# Side-chain substitutions in a minibinder against a putative Flavobacteriales endonuclease

The starting design was a helical minibinder of 83 residues, modelled against a putative endonuclease from Flavobacteriales. All structures and binding outcomes described here were computed by a predictive model, and none was measured.

Target sequence: MIEFSEGIYTFYVYILTNKRKTVLYTGITNNLHKRLFQHSTKQNENSFTAKYNVEFLIYYEKFGWIHKAIERENEIKNFSRSKKLKLIRCTNPNLDFWNYLFEM

Starting design: SAEEIFRRMSLPERFQALNLLYFMLYHARHRRRVEAGEGGEDNDAVGETTPANEAVNALSRYFSTDELIRITERLIRILERLL

Co-folded model of the target and the binder:
Amino acid sequence: MIEFSEGIYTFYVYILTNKRKTVLYTGITNNLHKRLFQHSTKQNENSFTAKYNVEFLIYYEKFGWIHKAIERENEIKNFSRSKKLKLIRCTNPNLDFWNYLFEM
Amino acid sequence: SAEEIFRRMSLPERFQALNLLYFMLYHARHRRRVEAGEGGEDNDAVGETTPANEAVNALSRYFSTDELIRITERLIRILERLL
Repeated sequence: MIEFSEGIYTFYVYILTNKRKTVLYTGITNNLHKRLFQHSTKQNENSFTAKYNVEFLIYYEKFGWIHKAIERENEIKNFSRSKKLKLIRCTNPNLDFWNYLFEM
Repeated sequence: SAEEIFRRMSLPERFQALNLLYFMLYHARHRRRVEAGEGGEDNDAVGETTPANEAVNALSRYFSTDELIRITERLIRILERLL
């Protein structure tokens, strides 16, 4: 279980994929557990992640300062797909789904 | 004034307020893109239930998105001068 204080001072830049690993989404949140739940339940039917069933976590970076996380998210969003996959594979070579790390 | 309110905050509270304001700015800019006809991934950011986005949603009843961005940017500048 992630502590309440981490949600106040902790920010995540993260990358999600669909089951077939054909689509990538980069996002930012202060609460990855809650955010992954939102993605899995498709609470916003018009969103990109709901349309393409993008809910599986394959990468994250932790930040203590939101403007650093925003800078990193912008940087990653400008990567080509190939470069994003190279980044992900540095820590997750098999593109395993990591949602369980943020489950309660 | 906003400066007077910020000066009454402790230093940790000022840092927390600054993080909140930057995250509000992030959400407001995504909202502006949705309003301009962007969809897809911007809708994901607009739909997130963070404290910052809850504040943006509440304030959008009273201010246009452009007004929120300008106000938030000004508050950030004031608060940064106090750090």

The binder met the target in two regions. Along its second helix, F15, L18, N19, Y22, F23 and Y26 covered a largely hydrophobic surface that included target F11, I28, W65, I66 and I70. Its third helix and the flanking loops formed a more polar interface, where binder D44 hydrogen-bonded to the target's S47 to T49 segment and binder E48 made a salt bridge with target R35. Each mutant was built on and compared with the current lead, initially this design.

## 1. N43E

Binder N43, in the third helix, rested against target S47 and hydrogen-bonded through its backbone to target N44. With glutamate here, the mutant performed about as well as the starting design in silico and was not kept. E43 retained those contacts, added a hydrogen bond to target N44 and reached target N46. Such polar contacts may gain little when water can satisfy the same groups.

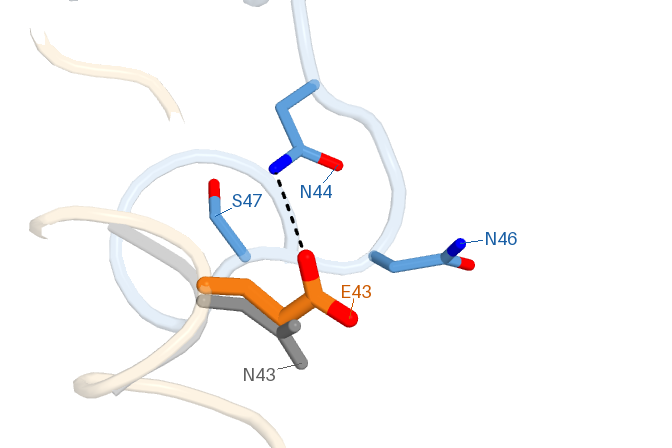
Binder substitution N43E, with the old side chain in gray, the new one in orange, and target N44, N46 and S47 in blue. These views use one predicted model apiece and draw its polar contacts as dashes; only those that persist from model to model count as bonds in the text.

## 2. L18Y

L18, on the binder's second helix, lay against target W65. The tyrosine mutant outperformed the starting design in silico and became the current lead. Y18 touched both W65 and H67 of the target. Nearby, binder N19 gained a hydrogen bond to the backbone of target G64, and binder Y22 reached target I70. The larger aromatic side chain probably covered this patch of rings more fully than leucine could.

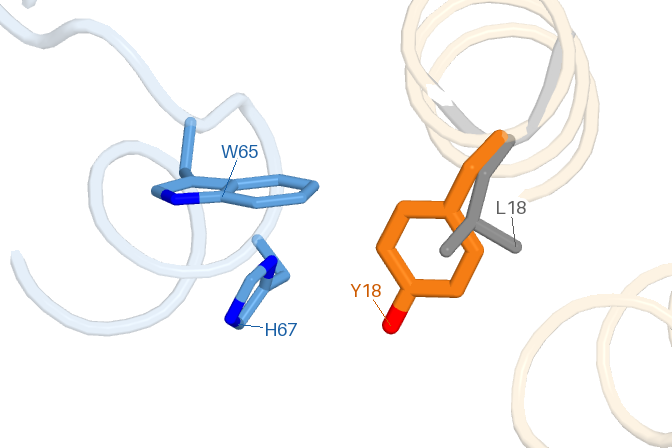
Binder substitution L18Y beside target W65 and H67.

## 3. F15Q+E41L

In the current lead, binder F15 contacted target Y9 and W65, while E41, in the binder's third helix, lay against target Y25 and F48 and formed a salt bridge with target K77. Together the substitutions were expected to hurt binding, and both were discarded. Q15 kept only the W65 contact, and L41 stayed against the aromatic pair but lost the salt bridge. Either loss could have contributed, and this mutant could not separate them.

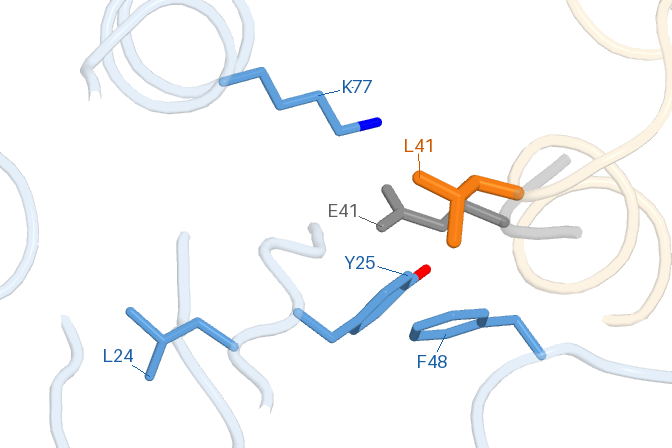
Binder substitution E41L with target L24, Y25, F48 and K77.

## 4. P12Q

P12, early in the binder's second helix, only grazed target Y9. Glutamine was expected neither to help nor to hurt, so proline stayed. The new side chain brushed target I2, F4 and I8, apparently too lightly to matter.

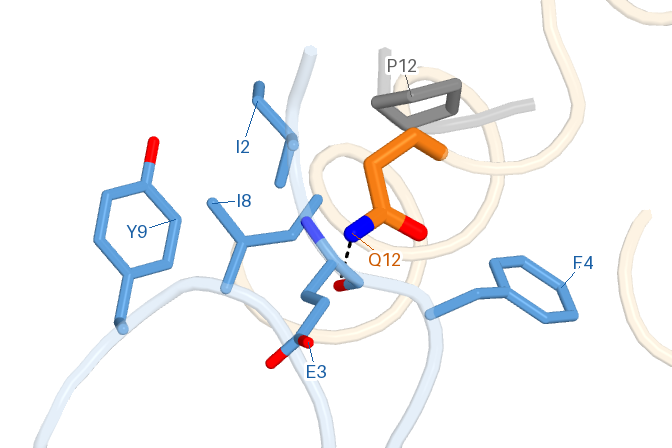
Binder substitution P12Q near target I2, F4, I8 and Y9.

## 5. N19Q

Binder N19 sat among target F11, W65 and I66 and hydrogen-bonded to the backbone of target G64 and I66. Lengthened to glutamine, it gave a mutant that underperformed in silico and was dropped. Q19 kept the same partners and hydrogen bonds, but neighbouring binder Y18 lost its contact with target W65. Accommodating the extra methylene may have shifted the helix enough to loosen the adjacent aromatic packing.

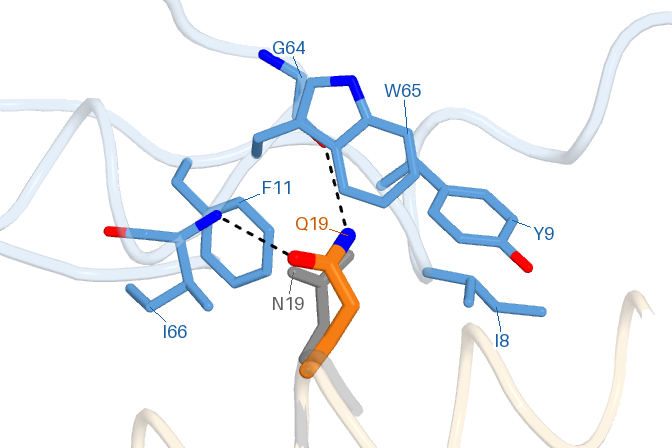
Binder substitution N19Q among target F11, G64, W65 and I66.

## 6. P12V

Binder P12, with its faint contact to target Y9, was next replaced by valine. The mutant was level with the current lead in silico and was not adopted. V12 had no persistent target contact. Taken with the glutamine result, this suggested that the position contributed little to the interface.

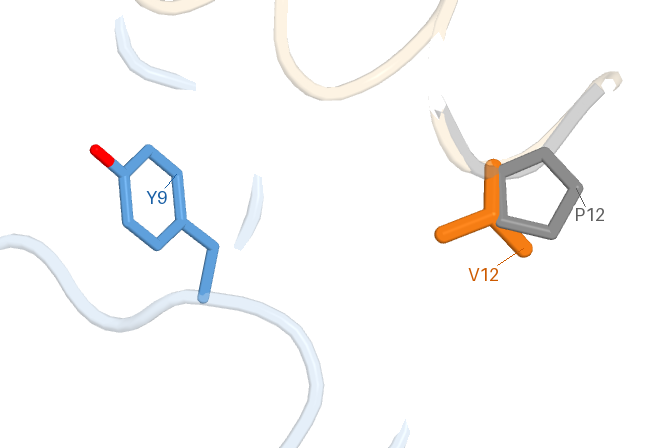
Binder substitution P12V beside target Y9.

## 7. F23S+D44Q

Binder F23, in the second helix, lay against target F11, I28, T29 and I66. Binder D44, in the third, touched target Y25 and hydrogen-bonded to target S47 and T49, to the backbone of target F48 and T49, and through its own backbone to target R35. The double mutant underperformed by a wide margin in silico and was rejected. It could not be placed reliably on the target, so no new contacts could be read. Removing a large hydrophobic ring and disturbing a hydrogen-bond network were both plausible causes.

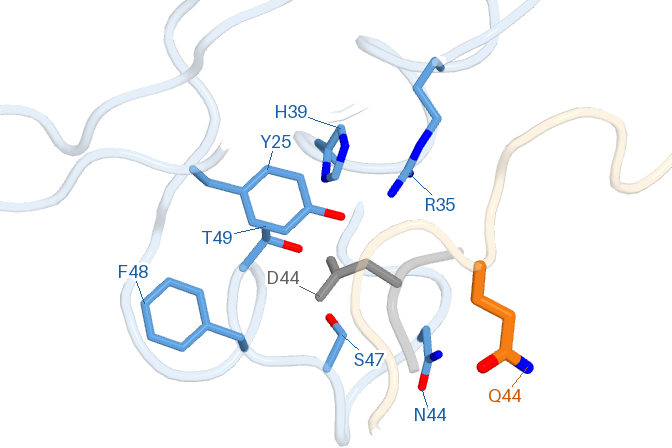
Binder substitution D44Q with target Y25, R35, S47, F48 and T49.

## 8. F15A+N43R

Binder F15 touched target Y9 and W65, while binder N43 lay beside target N46 and S47 with its backbone bonded to target N44. This pair was expected to help binding, and the mutant became the current lead, with L18Y retained. A15 touched only W65, and R43 had the same partners as the asparagine, so the contacts did not explain the gain. Neither substitution was tested alone. Because the Y9 contact was lost here too, its loss seemed an insufficient explanation for the earlier F15Q+E41L result.

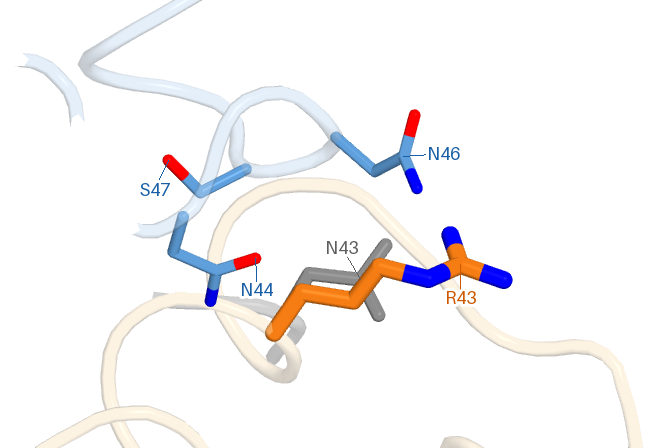
Binder substitution N43R alongside target N44, N46 and S47.

## 9. D44L

Binder D44 still touched target Y25 and held its hydrogen bonds to target R35 and the S47 to T49 segment. Leucine in its place was expected to hurt binding severely, and aspartate was retained. L44 lay against target Y25 and F48 with none of those hydrogen bonds. Binder G40 and E41 lost their interactions with target F48, and binder R43 lost its backbone bond to target N44, although binder T49 gained packing and a hydrogen bond with target Q38. A short carboxylate is well suited to accepting bonds from hydroxyls and backbone amides, and here it probably anchored the surrounding stretch of binder.

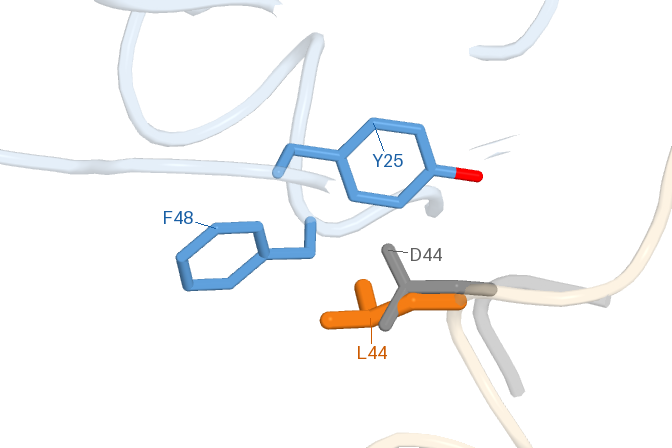
Binder substitution D44L near target Y25 and F48, with the old binder laid onto the new pose.

## 10. E41S+R43K

Binder E41 contacted target Y25 and F48 and paired with target K77, and binder R43 ran along target N44, N46 and S47. Changing both made no appreciable difference in silico, and the current lead stood. K43 reproduced the arginine's contacts, whereas S41 kept only Y25. The salt bridge therefore looked dispensable, unless the lysine had offset its loss.

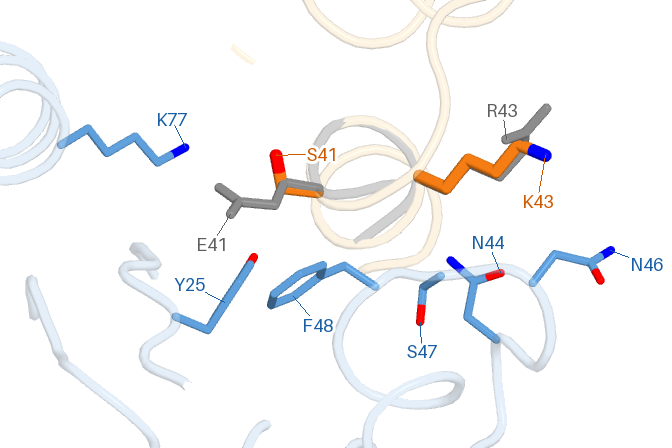
Binder substitutions E41S+R43K with target Y25, N44, N46, S47, F48 and K77.

## 11. Y18F+P51L

Binder Y18 spanned target W65 and H67, and P51, in the binder's fourth helix, made marginal contact with target N30. The mutant underperformed the current lead in silico, and neither substitution was kept. F18 preserved both ring contacts, while L51 had no lasting partner on the target. The cost may have come from losing the tyrosine hydroxyl or the proline's backbone restraint, but the contacts did not settle which.

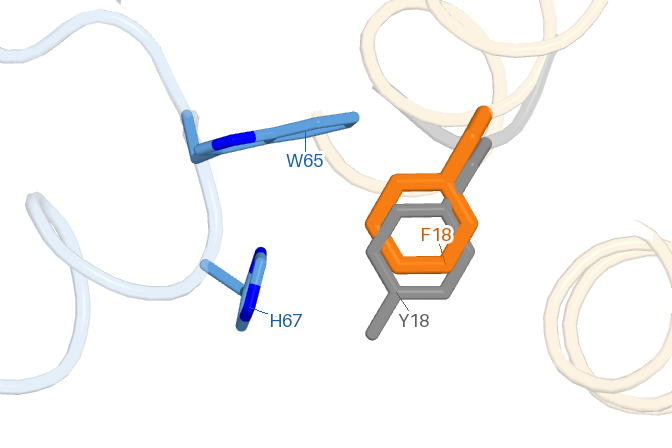
Binder substitution Y18F next to target W65 and H67.

## 12. F23Y

In the current lead, binder F23 was nestled against target F11, I28 and I66. Adding a hydroxyl produced a mutant that outperformed it in silico and took over as the current lead. Y23 kept F11 and I66, exchanged I28 for target N30, and hydrogen-bonded to the N30 backbone. Binder L11 and T49 gained contacts with target I2 and K34, respectively, while binder T50 left N30. Tyrosine probably suited the site because its ring still covered the hydrophobic surface while its hydroxyl reached a polar partner at the edge.

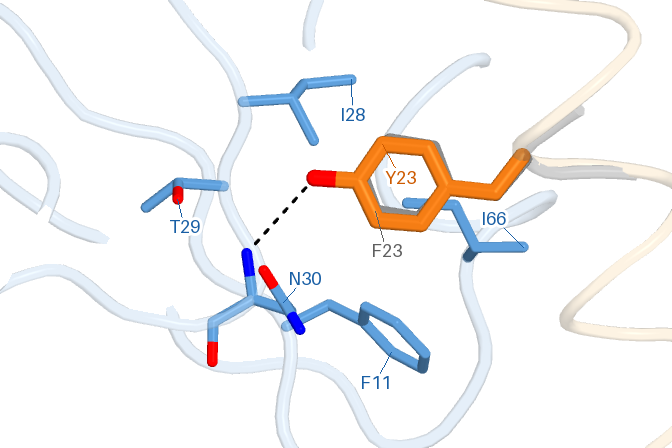
Binder substitution F23Y among target F11, I28, T29, N30 and I66.

## 13. R14K

R14, on the binder's second helix, had no stable contact with the target. Lysine was expected to leave binding essentially unchanged and was not carried forward. K14 likewise found no partner, consistent with a conservative exchange outside the interface. Binder Q16 lost its hydrogen bond to target Y9 at no evident cost.

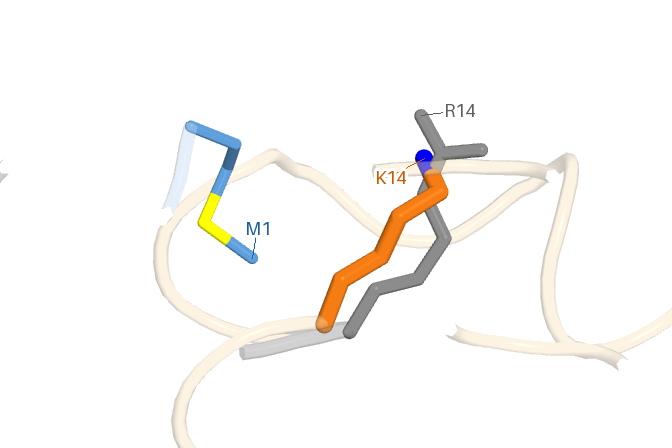
Binder substitution R14K with target M1.

## 14. R14K+Y23F

This mutant combined the same exchange at the non-contacting binder R14 with a reversal at binder Y23, which touched target F11, N30 and I66 and bonded to the N30 backbone. It underperformed in silico, leaving the current lead in place. K14 again made no steady contact, and F23 settled against target F11, I28, T29 and I66 without the hydrogen bond. Among other shifts, binder T50 returned to target N30 and binder T49 left target K34. Since R14K alone had been neutral, the decline pointed to Y23F and supported a role for the hydroxyl.

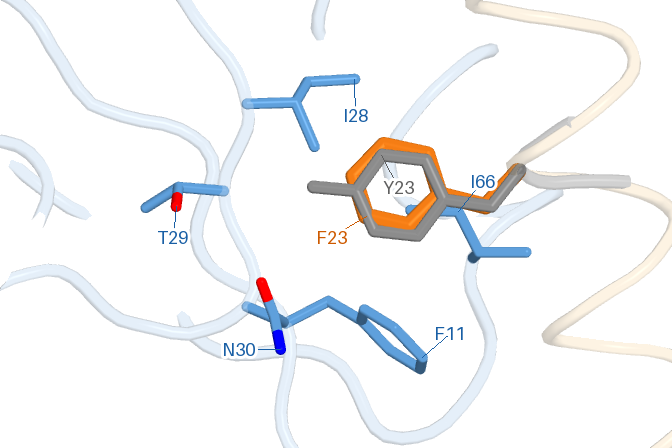
Binder substitution Y23F with target F11, I28, T29, N30 and I66.

## 15. V46A

V46 lay in the binder's third helix without engaging the target. The alanine mutant roughly matched the current lead in silico and was set aside. A46 also stayed clear of the target, which probably explained the tolerance. The bond between binder Q16 and target Y9 was again absent.

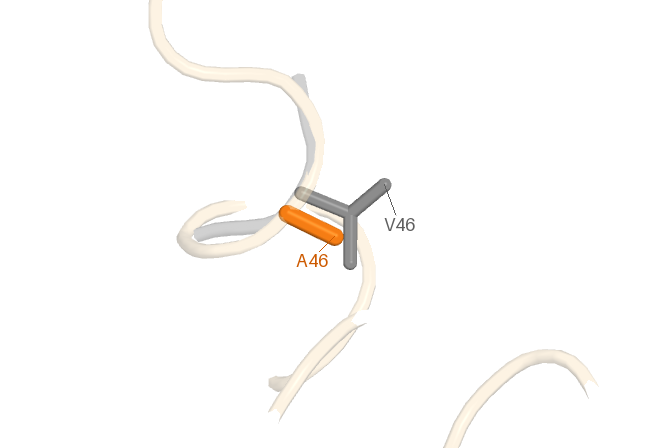
Binder substitution V46A, with no target residue close enough to be drawn.

## 16. L83I

The binder's C-terminal residue, L83, made only glancing contact with target M1. Isoleucine was expected to have little effect, and leucine remained. I83 instead skimmed target W65, and binder Q16 lost its bond to target Y9. The terminus appeared too loosely engaged for side-chain branching to matter.

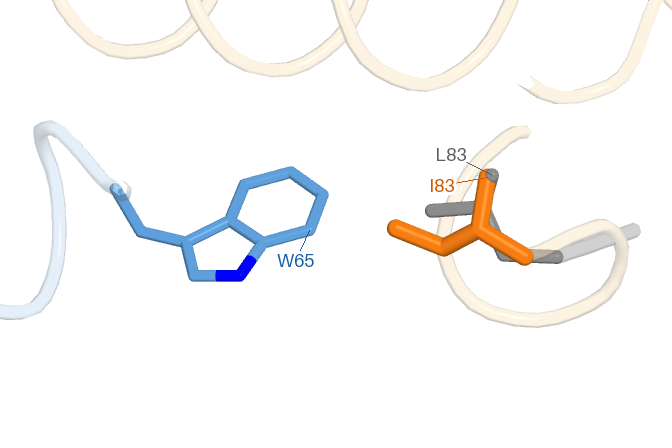
Binder substitution L83I near target W65.

## 17. E54D

E54, in the binder's fourth helix, had no consistent partner on the target. Shortening it to aspartate was neutral in silico, so the current lead was unchanged. D54 kept the charge and also stayed off the target, presumably leaving the interface undisturbed.

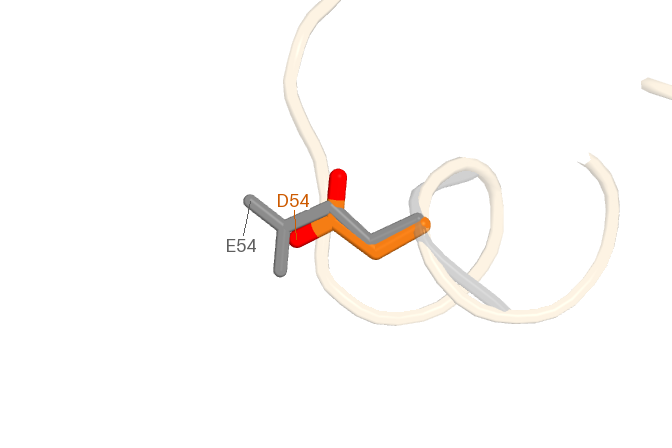
Binder substitution E54D, with no target residue near enough to be shown.

## 18. Q16E

Binder Q16, in the second helix, lay against target Y9 and hydrogen-bonded to it. The glutamate mutant neither outperformed nor underperformed in silico and was not retained. E16 stayed against Y9, now bonding through its own backbone. This agreed with earlier signs that the glutamine's hydrogen bond contributed little.

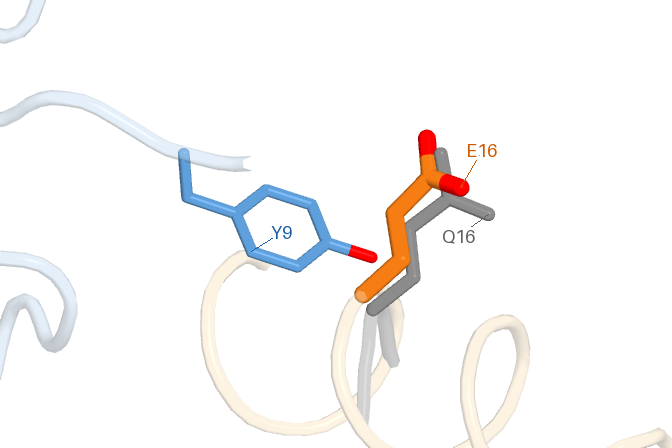
Binder substitution Q16E beside target Y9.

## 19. G40N

G40, in the loop before the binder's third helix, shared a backbone-to-backbone hydrogen bond with target F48. No clear change in binding was expected from asparagine, and glycine was kept. N40 leaned on F48 without that bond. The salt bridge from binder E41 to target K77 and the bond from binder Q16 to target Y9 also disappeared. The new packing may have compensated, or these interactions may have been minor.

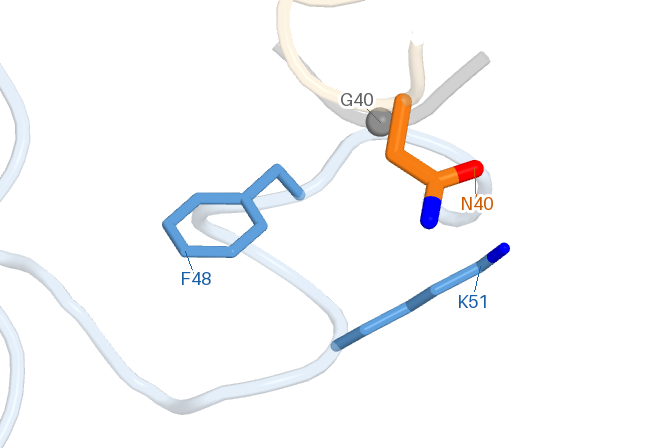
Binder substitution G40N with target F48 and K51.

## The final design and what the target favors

The best design was mutant 12, which carried F15A+L18Y+F23Y+N43R. It far outperformed the starting design in silico, and its interface was predicted with confidence.

Final design: SAEEIFRRMSLPERAQAYNLLYYMLYHARHRRRVEAGEGGEDRDAVGETTPANEAVNALSRYFSTDELIRITERLIRILERLL

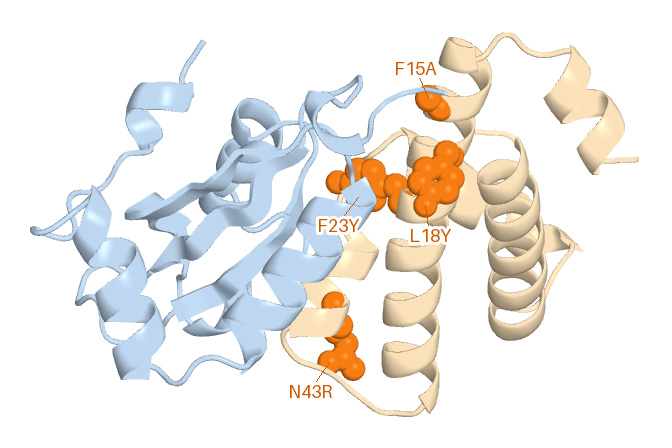
The whole final complex, with the target in pale blue, the binder in pale orange, and the side chains that differ from the start as orange spheres.

The predictions favored a binder that laid an aromatic helix across target F11, W65, I66 and H67 and secured a polar anchor at target S47 to T49. On that helix, they preferred tyrosine at binder position 18, spanning target W65 and H67, and tyrosine at 23, bonding to the target N30 backbone. At binder position 19, asparagine fared better than the longer glutamine. The anchor called for aspartate at binder position 44, since both mutants that replaced it underperformed severely.

Alanine at binder position 15 and arginine at 43 were favored as a pair, and lysine at 43 was tolerated alongside E41S. Binder Y22, Y26 and E48 also contacted the target but were never varied. The substitutions tried at binder positions 12, 14, 16, 40, 46, 54 and 83 made little difference. The predictions argued against placing leucine at binder position 44, lengthening N19 or removing the Y23 hydroxyl, and against the combinations F23S+D44Q, F15Q+E41L and Y18F+P51L.